Student: The target is an N-acetyltransferase domain-containing protein from Pseudomonadota, with this sequence: MSTASPIAAIRLAPVAPADRDRLAALAVAPDQAGFVASNAASLEEADEDPDARPRALWLSDGPGSAERLVGFLMYEAPSGDTEARIYRLMIDRAEQGRGLGKAALQAVLGEIRALAHIQEISICYDPGNAAARHMYGQAGFVEEGLDEDGEMIARLLWPKI

The starting design is a 63-residue minibinder: MSEEELMLHRLLKRLLRKIFSGRSDREALRRAYFEYRAKYGDNPVFREFVERYPDAVARLLYG

Backbone model:
């Protein structure tokens, strides 16, 4: 059961051109930098990949509060595949420690689950990234083992009806 | 899409992500690319990848 207030919710939005510089300025803590691609690199990837779904993460602390840009995520859910893949999820270091990564993950899982053609979600992460392993494990992702490049693959399934 | 084509699509999308991240061992990524080209170069999925992502391939090969 989440203890987070519904009024402090993460909203996913397409990345507006006006927000790209602000997103590129967000950074994870230095000890996480080796695990997460920069937002600038991810936005360049999205510019070249029509399957990419980049999302700005907006936080509202309550009714009437101005929204604040707190993070970024990117996933894909191509129409020819039943598997969605979360490629990036980061919360700016100034905003970390508040459960926002978990809130962002739940928001994107909700968005992906609304896509009728998707039956599973996967992610890849460095097996040394304890924060990622903990967060995805709590959300029900099951680690399947290392890929050919040494990254952990984890998967969240729901049964085909 | 065939099972082989879907597998190859997924492999190439993972490669693409790693090229853009800049954090991966570039020589290992290059080896993977050339192994995929050797094995799947005639596969439409591989040809489409190269046509669709020429800047990413150039980044991999030349940095």
């Amino acid at each position: 059961m989440s203890t987070a207030s519904p009024i402090a919710a993460i909203r996913l939005a397409p990345v507006a051109p006006a927000d790209r510089d602000r997103l590129a300025a967000l950074a994870v803590a230095p000890d996480q930098a080796g695990f997460v691609a920069s937002n600038a690199a991810s936005l360049e990837e999205a510019d070249e990949d029509p399957d990419a779904r980049p999302r700005a993460l907006w936080l509202s602390d309550g009714p009437g509060s101005a929204e604040r840009l707190v993070g970024f995520l990117m996933y894909e859910a191509p129409s020819g595949d039943t598997e969605a893949r979360i490629y990036r999820l980061m919360i700016d270091r100034a905003e970390q420690g508040r459960g926002l990564g978990k809130a962002a993950l739940q928001a994107v899982l909700g968005e992906i689950r609304a896509l009728a053609h998707i039956q599973e979600i996967s992610i890849c992460y460095d097996p040394g990234n304890a924060a990622a392993r903990h967060m995805y494990g709590q959300a029900g992702f099951v680690e399947e083992g290392l890929d050919e490049d040494g990254e952990m693959i984890a998967r969240l399934l729901w049964p085909k009806i | 899409m065939s099972e082989e084509e879907l597998m190859l699509h997924r492999l190439l999308k993972r490669l693409l992500r790693k090229i853009f991240s800049g954090r991966s061992d570039r020589e290992a990524l290059r080896r993977a690319y050339f192994e995929y080209r050797a094995k799947y170069g005639d596969n439409p999925v591989f040809r489409e990848f190269v046509e669709r992502y020429p800047d990413a391939v150039a980044r991999l090969l030349y940095g």

How does it sit on the target?

Tutor: Every structure and change in binding here is a computer prediction, not a laboratory measurement. The binder lays its positively charged first helix across an acidic surface. Its R10 pairs with target D81 and E83, K13 with D49, D51 and E76, and K18 with D147 and D149. Binder R17 rests on target Y87, while binder L16, F20 and Y53 cover the target's E45, E48 and D49.

Student: What does the first step, A28→R, do?

Tutor: A28, in the binder's second helix, has no lasting contact with the target. The variant is predicted to bind more tightly and becomes the working design. R28 lies against target E148 and forms a salt bridge with D149, so the gain probably comes from a long, positive side chain reaching acids that alanine cannot.

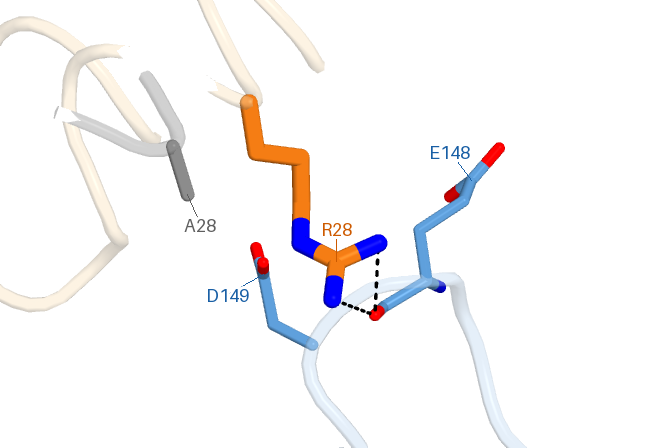
A28→R beside target E148 and D149, with the old side chain gray, the new one orange and target residues blue. The close-ups each come from a single predicted structure, whose polar contacts are dashed; some don't hold up in repeat predictions, and the text doesn't count them.

Student: What about K18→M + R23→Q?

Tutor: K18 pairs with target D147, D149 and E151, and R23, in the following loop, hydrogen-bonds to the backbone of target G34 and F35. The step is computed to be strongly unfavorable, and the binder can no longer be placed reliably. Losing two positive charges is a plausible cause, though their effects cannot be separated.

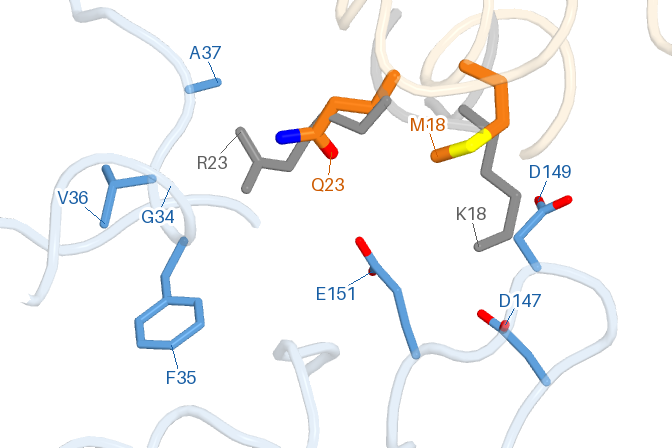
K18→M + R23→Q with target G34, F35, D147, D149 and E151.

Student: And R28→A + Y53→F?

Tutor: R28 touches target E148 and D149, while the binder's loop residue Y53 leans on target D49 and hydrogen-bonds to it. This variant is predicted to bind more weakly. Neither replacement holds a steady contact, the binder shifts, and its salt bridges from K18 to target E151 and R52 to target D51 disappear. Undoing the earlier gain and removing the tyrosine hydroxyl may both contribute.

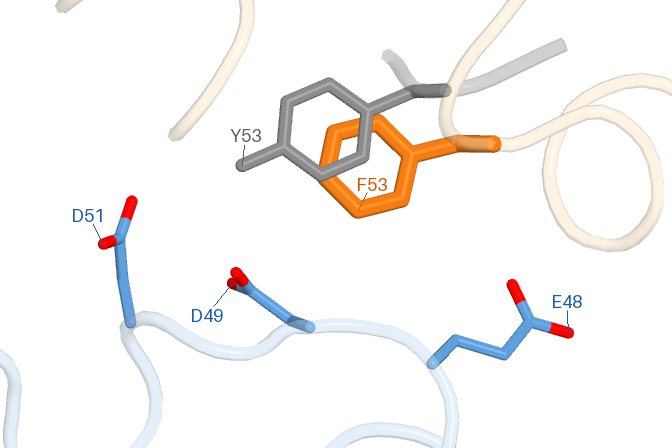
Y53→F near target E48, D49 and D51.

Student: How does R10→K + Y53→W fare?

Tutor: R10 pairs with target D81, E83 and E120 and hydrogen-bonds to T82, while Y53 bonds to target D49. The changes are computed to be unfavorable. K10 keeps only the D81 bridge, and W53 lies against target E48 and D49 without a hydrogen bond. Keeping a charge and a ring apparently does not replace those polar contacts.

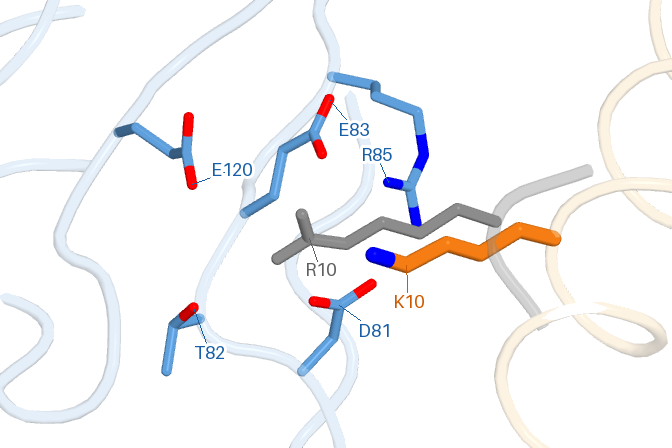
R10→K among target D81, T82, E83, R85 and E120.

Student: What if those positions take R10→P + Y53→M?

Tutor: The same contacts around target D81 and D49 are at stake. The result is predicted to bind much more weakly, with no dependable placement. Proline may disrupt the first helix, and methionine lacks tyrosine's hydroxyl, so either could be responsible.

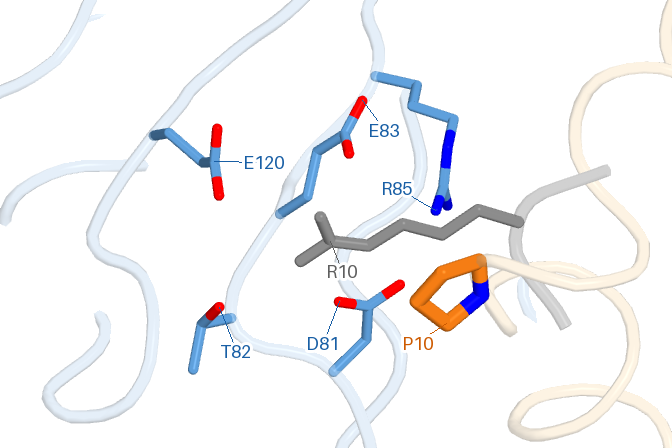
R10→P overlaid on the earlier design's pose, near target D81, T82, E83 and E120.

Student: What happens with K13→Q + K18→R?

Tutor: K13 bridges to target D49, D51 and E76, and K18 to target D147, D149 and E151. This pair is computed to be very unfavorable, leaving the binder's position uncertain. Neutralizing K13 amid those acids is a likely cost, but arginine could also fit poorly at 18.

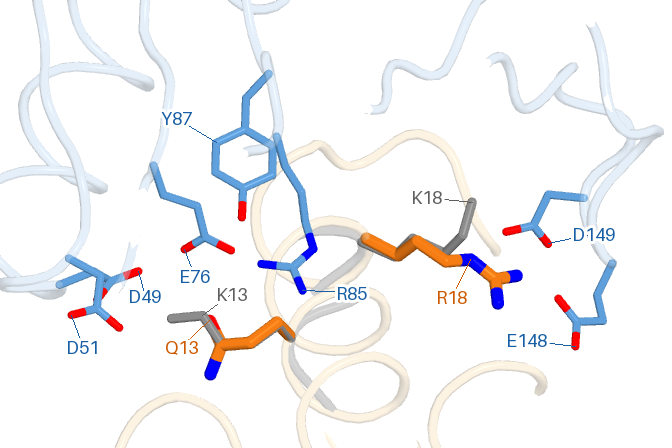
K13→Q + K18→R overlaid on the earlier design's pose, with target D49, D51, E76, E148 and D149.

Student: And L6→I + K18→I?

Tutor: L6, early in the first helix, rests on target D81, and K18 faces the acids around target D149. The variant is predicted to bind far more weakly, and no trustworthy arrangement emerges. Isoleucine cannot form lysine's salt bridges, and its branching near the backbone may suit the helix less well at both sites.

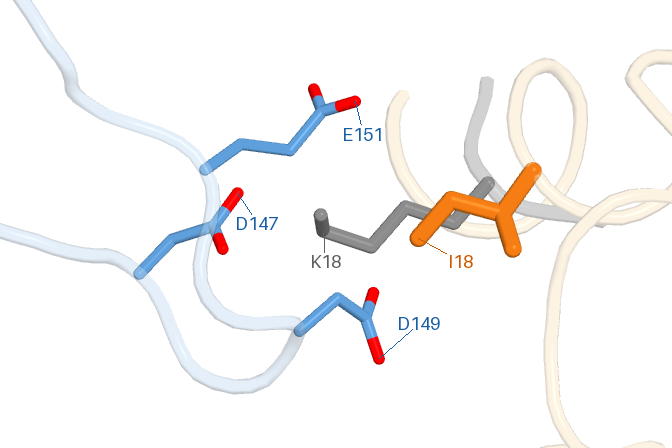
K18→I facing target D147, D149 and E151.

Student: What does M1→D + R17→M do?

Tutor: The binder's M1 only grazes target G80. Its R17 pairs with target E45, D49 and E76, and both packs against and hydrogen-bonds to Y87. The step is computed to be unfavorable. The new contacts are too uncertain to read, but both changes make the binder less positive, which probably suits this surface poorly.

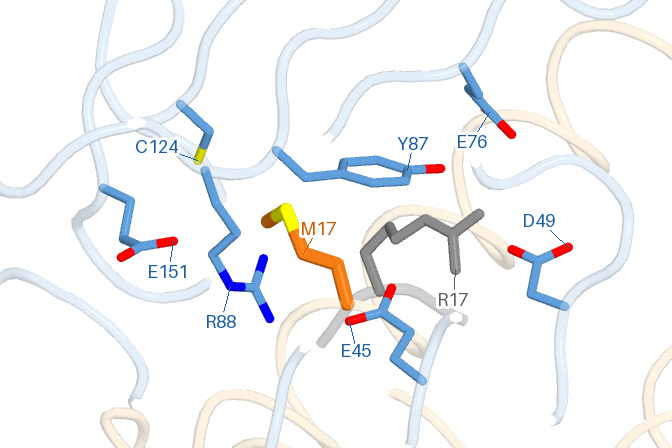
R17→M with target E45, D49, E76, Y87 and R88.

Student: How about F20→Y + D55→K?

Tutor: F20, in the first helix, lies on target E45 and E48, while D55, in the fourth, has no stable partner. This design is predicted to bind more tightly, so both changes join R28 in the working design. Y20 sits against target E44 and E45 and hydrogen-bonds to E48. K55 also meets E48, through packing and a backbone hydrogen bond. The added hydroxyl and the charge reversal could each help, even though binder R17 and R59 give up some salt bridges.

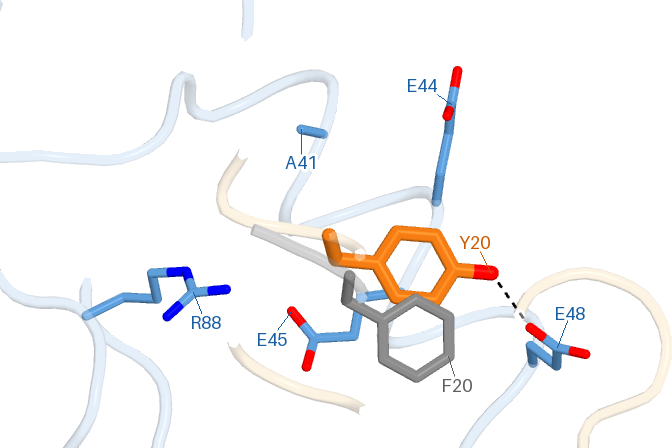
F20→Y beside target A41, E44, E45 and E48.

Student: What comes of D42→E + Y53→S?

Tutor: Both are binder loop positions. D42 has no regular target contact, whereas Y53 now covers target E48 and D49 and still hydrogen-bonds to D49. The combination is computed to be unfavorable. E42 finds no partner and S53 merely brushes E48, so the missing tyrosine contacts seem the likelier cause.

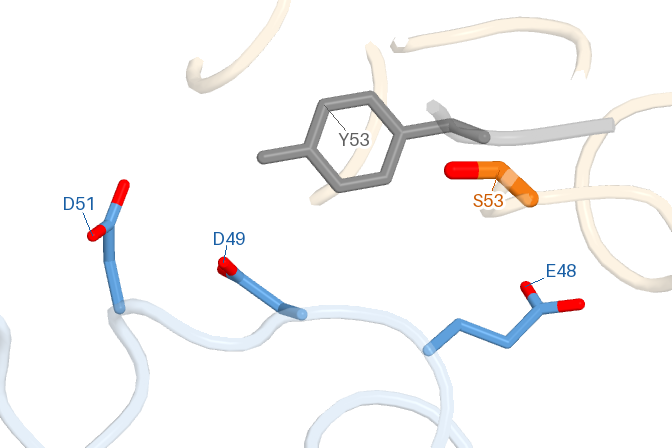
Y53→S near target E48, D49 and D51.

Student: And L6→A + L16→R?

Tutor: These first-helix leucines rest on target D81 and D49, respectively. The variant is predicted to bind more weakly. R16 forms salt bridges with target E48 and D49 and bonds to the backbone of E45. However, A6 loses contact, and binder R10 and K13 lose their bridges to target D81 and D49, respectively. The new pairings may come at the expense of existing ones.

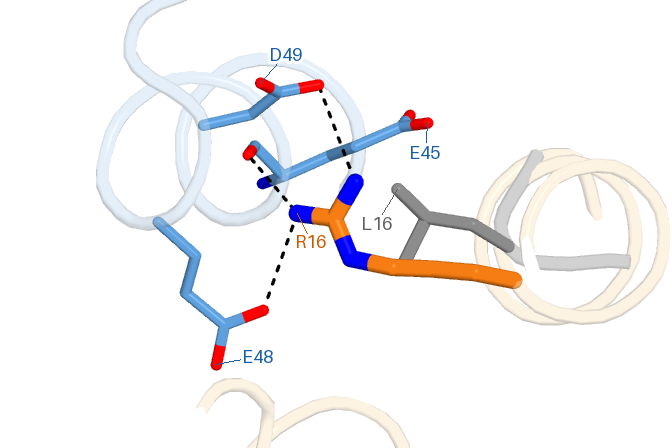
L16→R with target E45, E48 and D49.

Student: What about Y53→S + R59→I?

Tutor: Y53 covers target E48 and D49, and R59, in the fourth helix, pairs with target E44. Together the changes are computed to be strongly unfavorable. S53 hardly reaches E48, I59 has no steady partner, and binder K55 stops packing against E48. The step probably loosens two holds on the same acidic stretch.

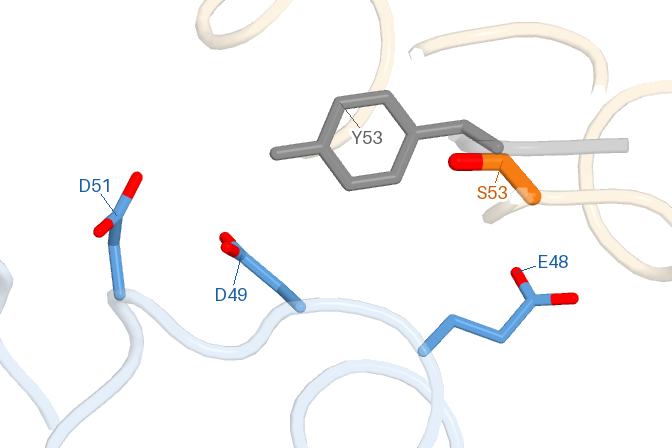
Y53→S alongside target E48, D49 and D51.

Student: What does L16→R do alone?

Tutor: It replaces the leucine lying on target D49, and the design is predicted to bind much more weakly. R16 again pairs with target E48 and D49, binder R14 gains a bridge to target D147, and binder R17 loses a backbone hydrogen bond to target R88. These contacts do not explain so large a drop, or why it is milder with L6→A.

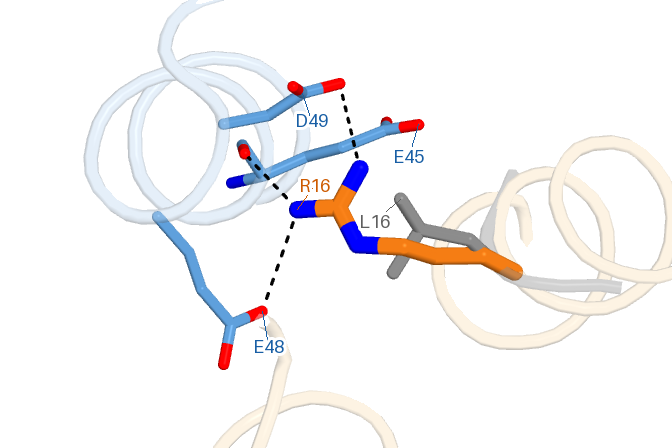
L16→R facing target E45, E48 and D49.

Student: And L16→R + Y53→S?

Tutor: L16 and Y53 both touch target D49, and Y53 also touches E48. The pair is computed to be favorable and enters the working design. R16 now lies against E48 and D49, bonding to the backbone of E48 and pairing with D49, while S53 only skims E48. Binder Y20, R52 and K55 gain packing against target A41, P50 and E44, respectively.

Each change is computed to be unfavorable in its earlier settings. A reasonable inference is that arginine and tyrosine compete for the same patch: serine makes room, and arginine takes over the contacts that tyrosine leaves behind.

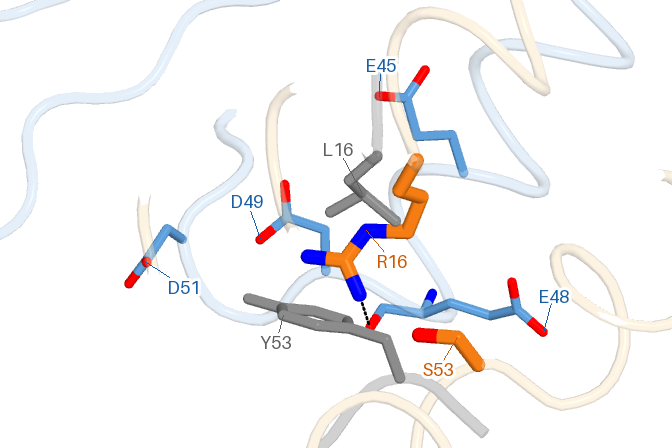
L16→R + Y53→S with target E45, E48, D49 and D51.

Student: How does S53→M fare?

Tutor: S53 has only a glancing contact with target E48. With methionine there, the design is predicted to bind far more weakly. M53 is no better engaged, while binder R16 stops packing against E48 and K55 loses its bridge to target E44. That supports the idea that R16 needs a small neighbor.

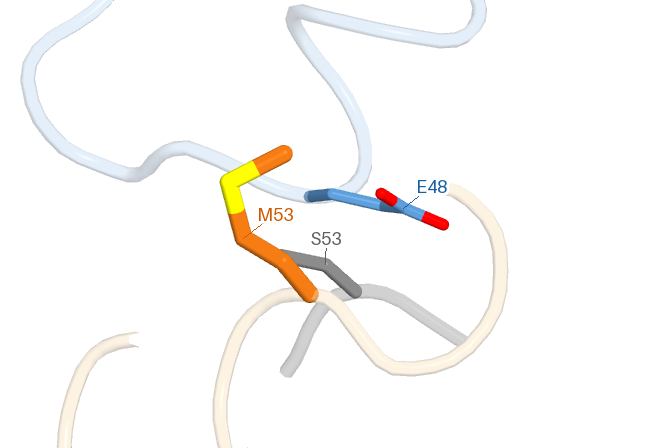
S53→M beside target E48.

Student: What happens with R10→Q + K18→Q?

Tutor: In the working design, R10 sits near the like-charged target R85, and K18 still bridges to target D147, D149 and E151. The step is computed to be unfavorable. Q10 has no persistent contact, and Q18 hydrogen-bonds to target E148 and D149. Trading salt bridges for neutral bonds probably costs more than any relief from repulsion repays.

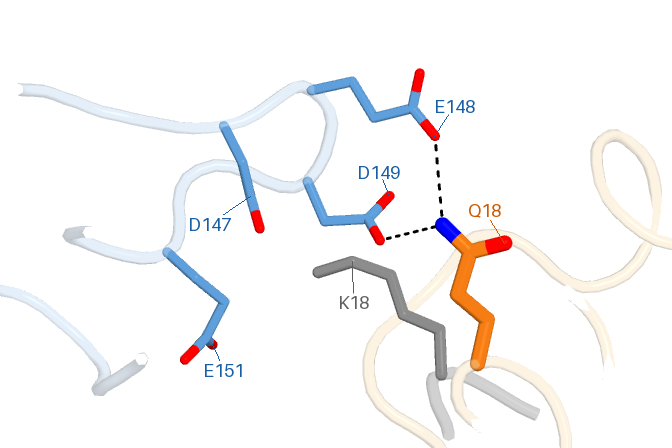
K18→Q among target D147, E148, D149 and E151.

Student: And Y20→L + R52→M?

Tutor: Y20 spreads over target A41, E44 and E45 and bonds to E48, while R52, in the third helix, rests on target P50. This variant is predicted to bind much more weakly. L20 retains only E45, and M52 just grazes E48. Losing the broad ring and its hydroxyl is a likely reason, though the change at 52 may share the blame.

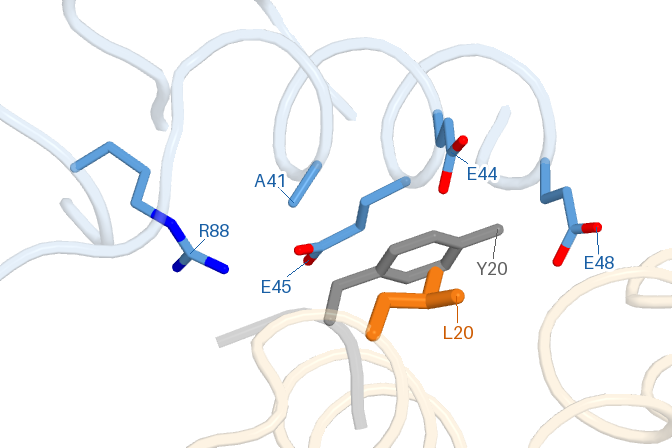
Y20→L near target A41, E44, E45 and E48.

Student: What about R17→V + P54→D?

Tutor: R17 lies on target Y87, close to R85, and has a backbone hydrogen bond with R88. P54, in the fourth helix, brushes target E48. The changes are computed to be very unfavorable. Yet V17 keeps the Y87 and R88 contacts, and D54 gains a backbone hydrogen bond with E48, so the contacts offer little explanation. A less positive binder may simply be less attracted to this surface.

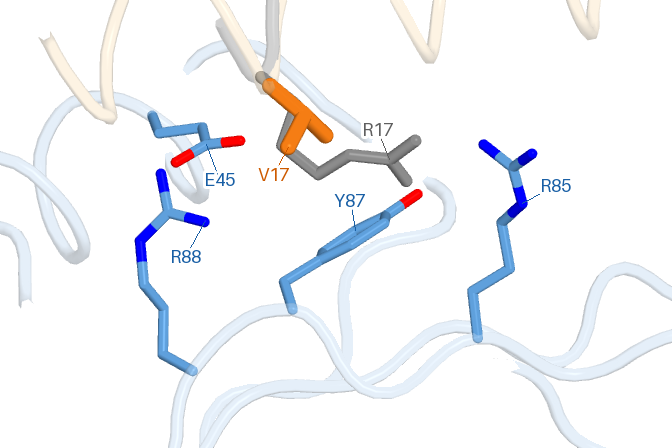
R17→V with target E45, R85, Y87 and R88.

Student: Where does that leave the design?

Tutor: The best design carries L16→R + F20→Y + A28→R + Y53→S + D55→K. It is predicted to bind much more tightly than the start, with a confidently modelled interface. Its sequence is: MSEEELMLHRLLKRLRRKIYSGRSDRERLRRAYFEYRAKYGDNPVFREFVERSPKAVARLLYG

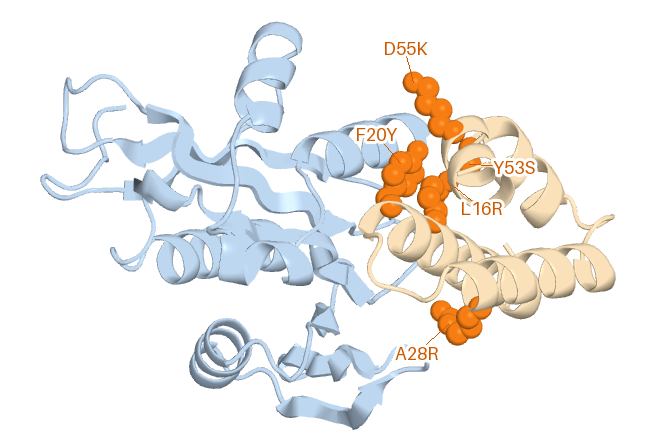
The whole final complex, with the target pale blue, the binder pale orange and side chains that differ from the start as orange spheres.

Student: So what does this target want from a binder?

Tutor: The predictions favor long, positive side chains aimed at two acidic regions. Binder R14, K18, R23 and R28 engage the target's D147 to E151, helped by a hydrogen bond from S24. Of these, only R28 has its benefit isolated by a single change. Binder K13, R16, K55 and R59 engage the target's E44 to D51, with K13 also reaching E76. The favored design also keeps arginine at 17, against target Y87, and has tyrosine at 20, offering both a ring and a hydrogen bond.

At target E48 and D49, the predictions favor choosing binder positions 16 and 53 together: leucine goes with tyrosine, and arginine with a small serine does better still. They disfavor a bulky residue at 53 alongside R16, as well as the combinations that neutralize K13, R17 or K18, remove the ring at 20, or put proline in the first helix. Even on this acidic surface, an added positive charge seems to help only where its neighbors leave it room.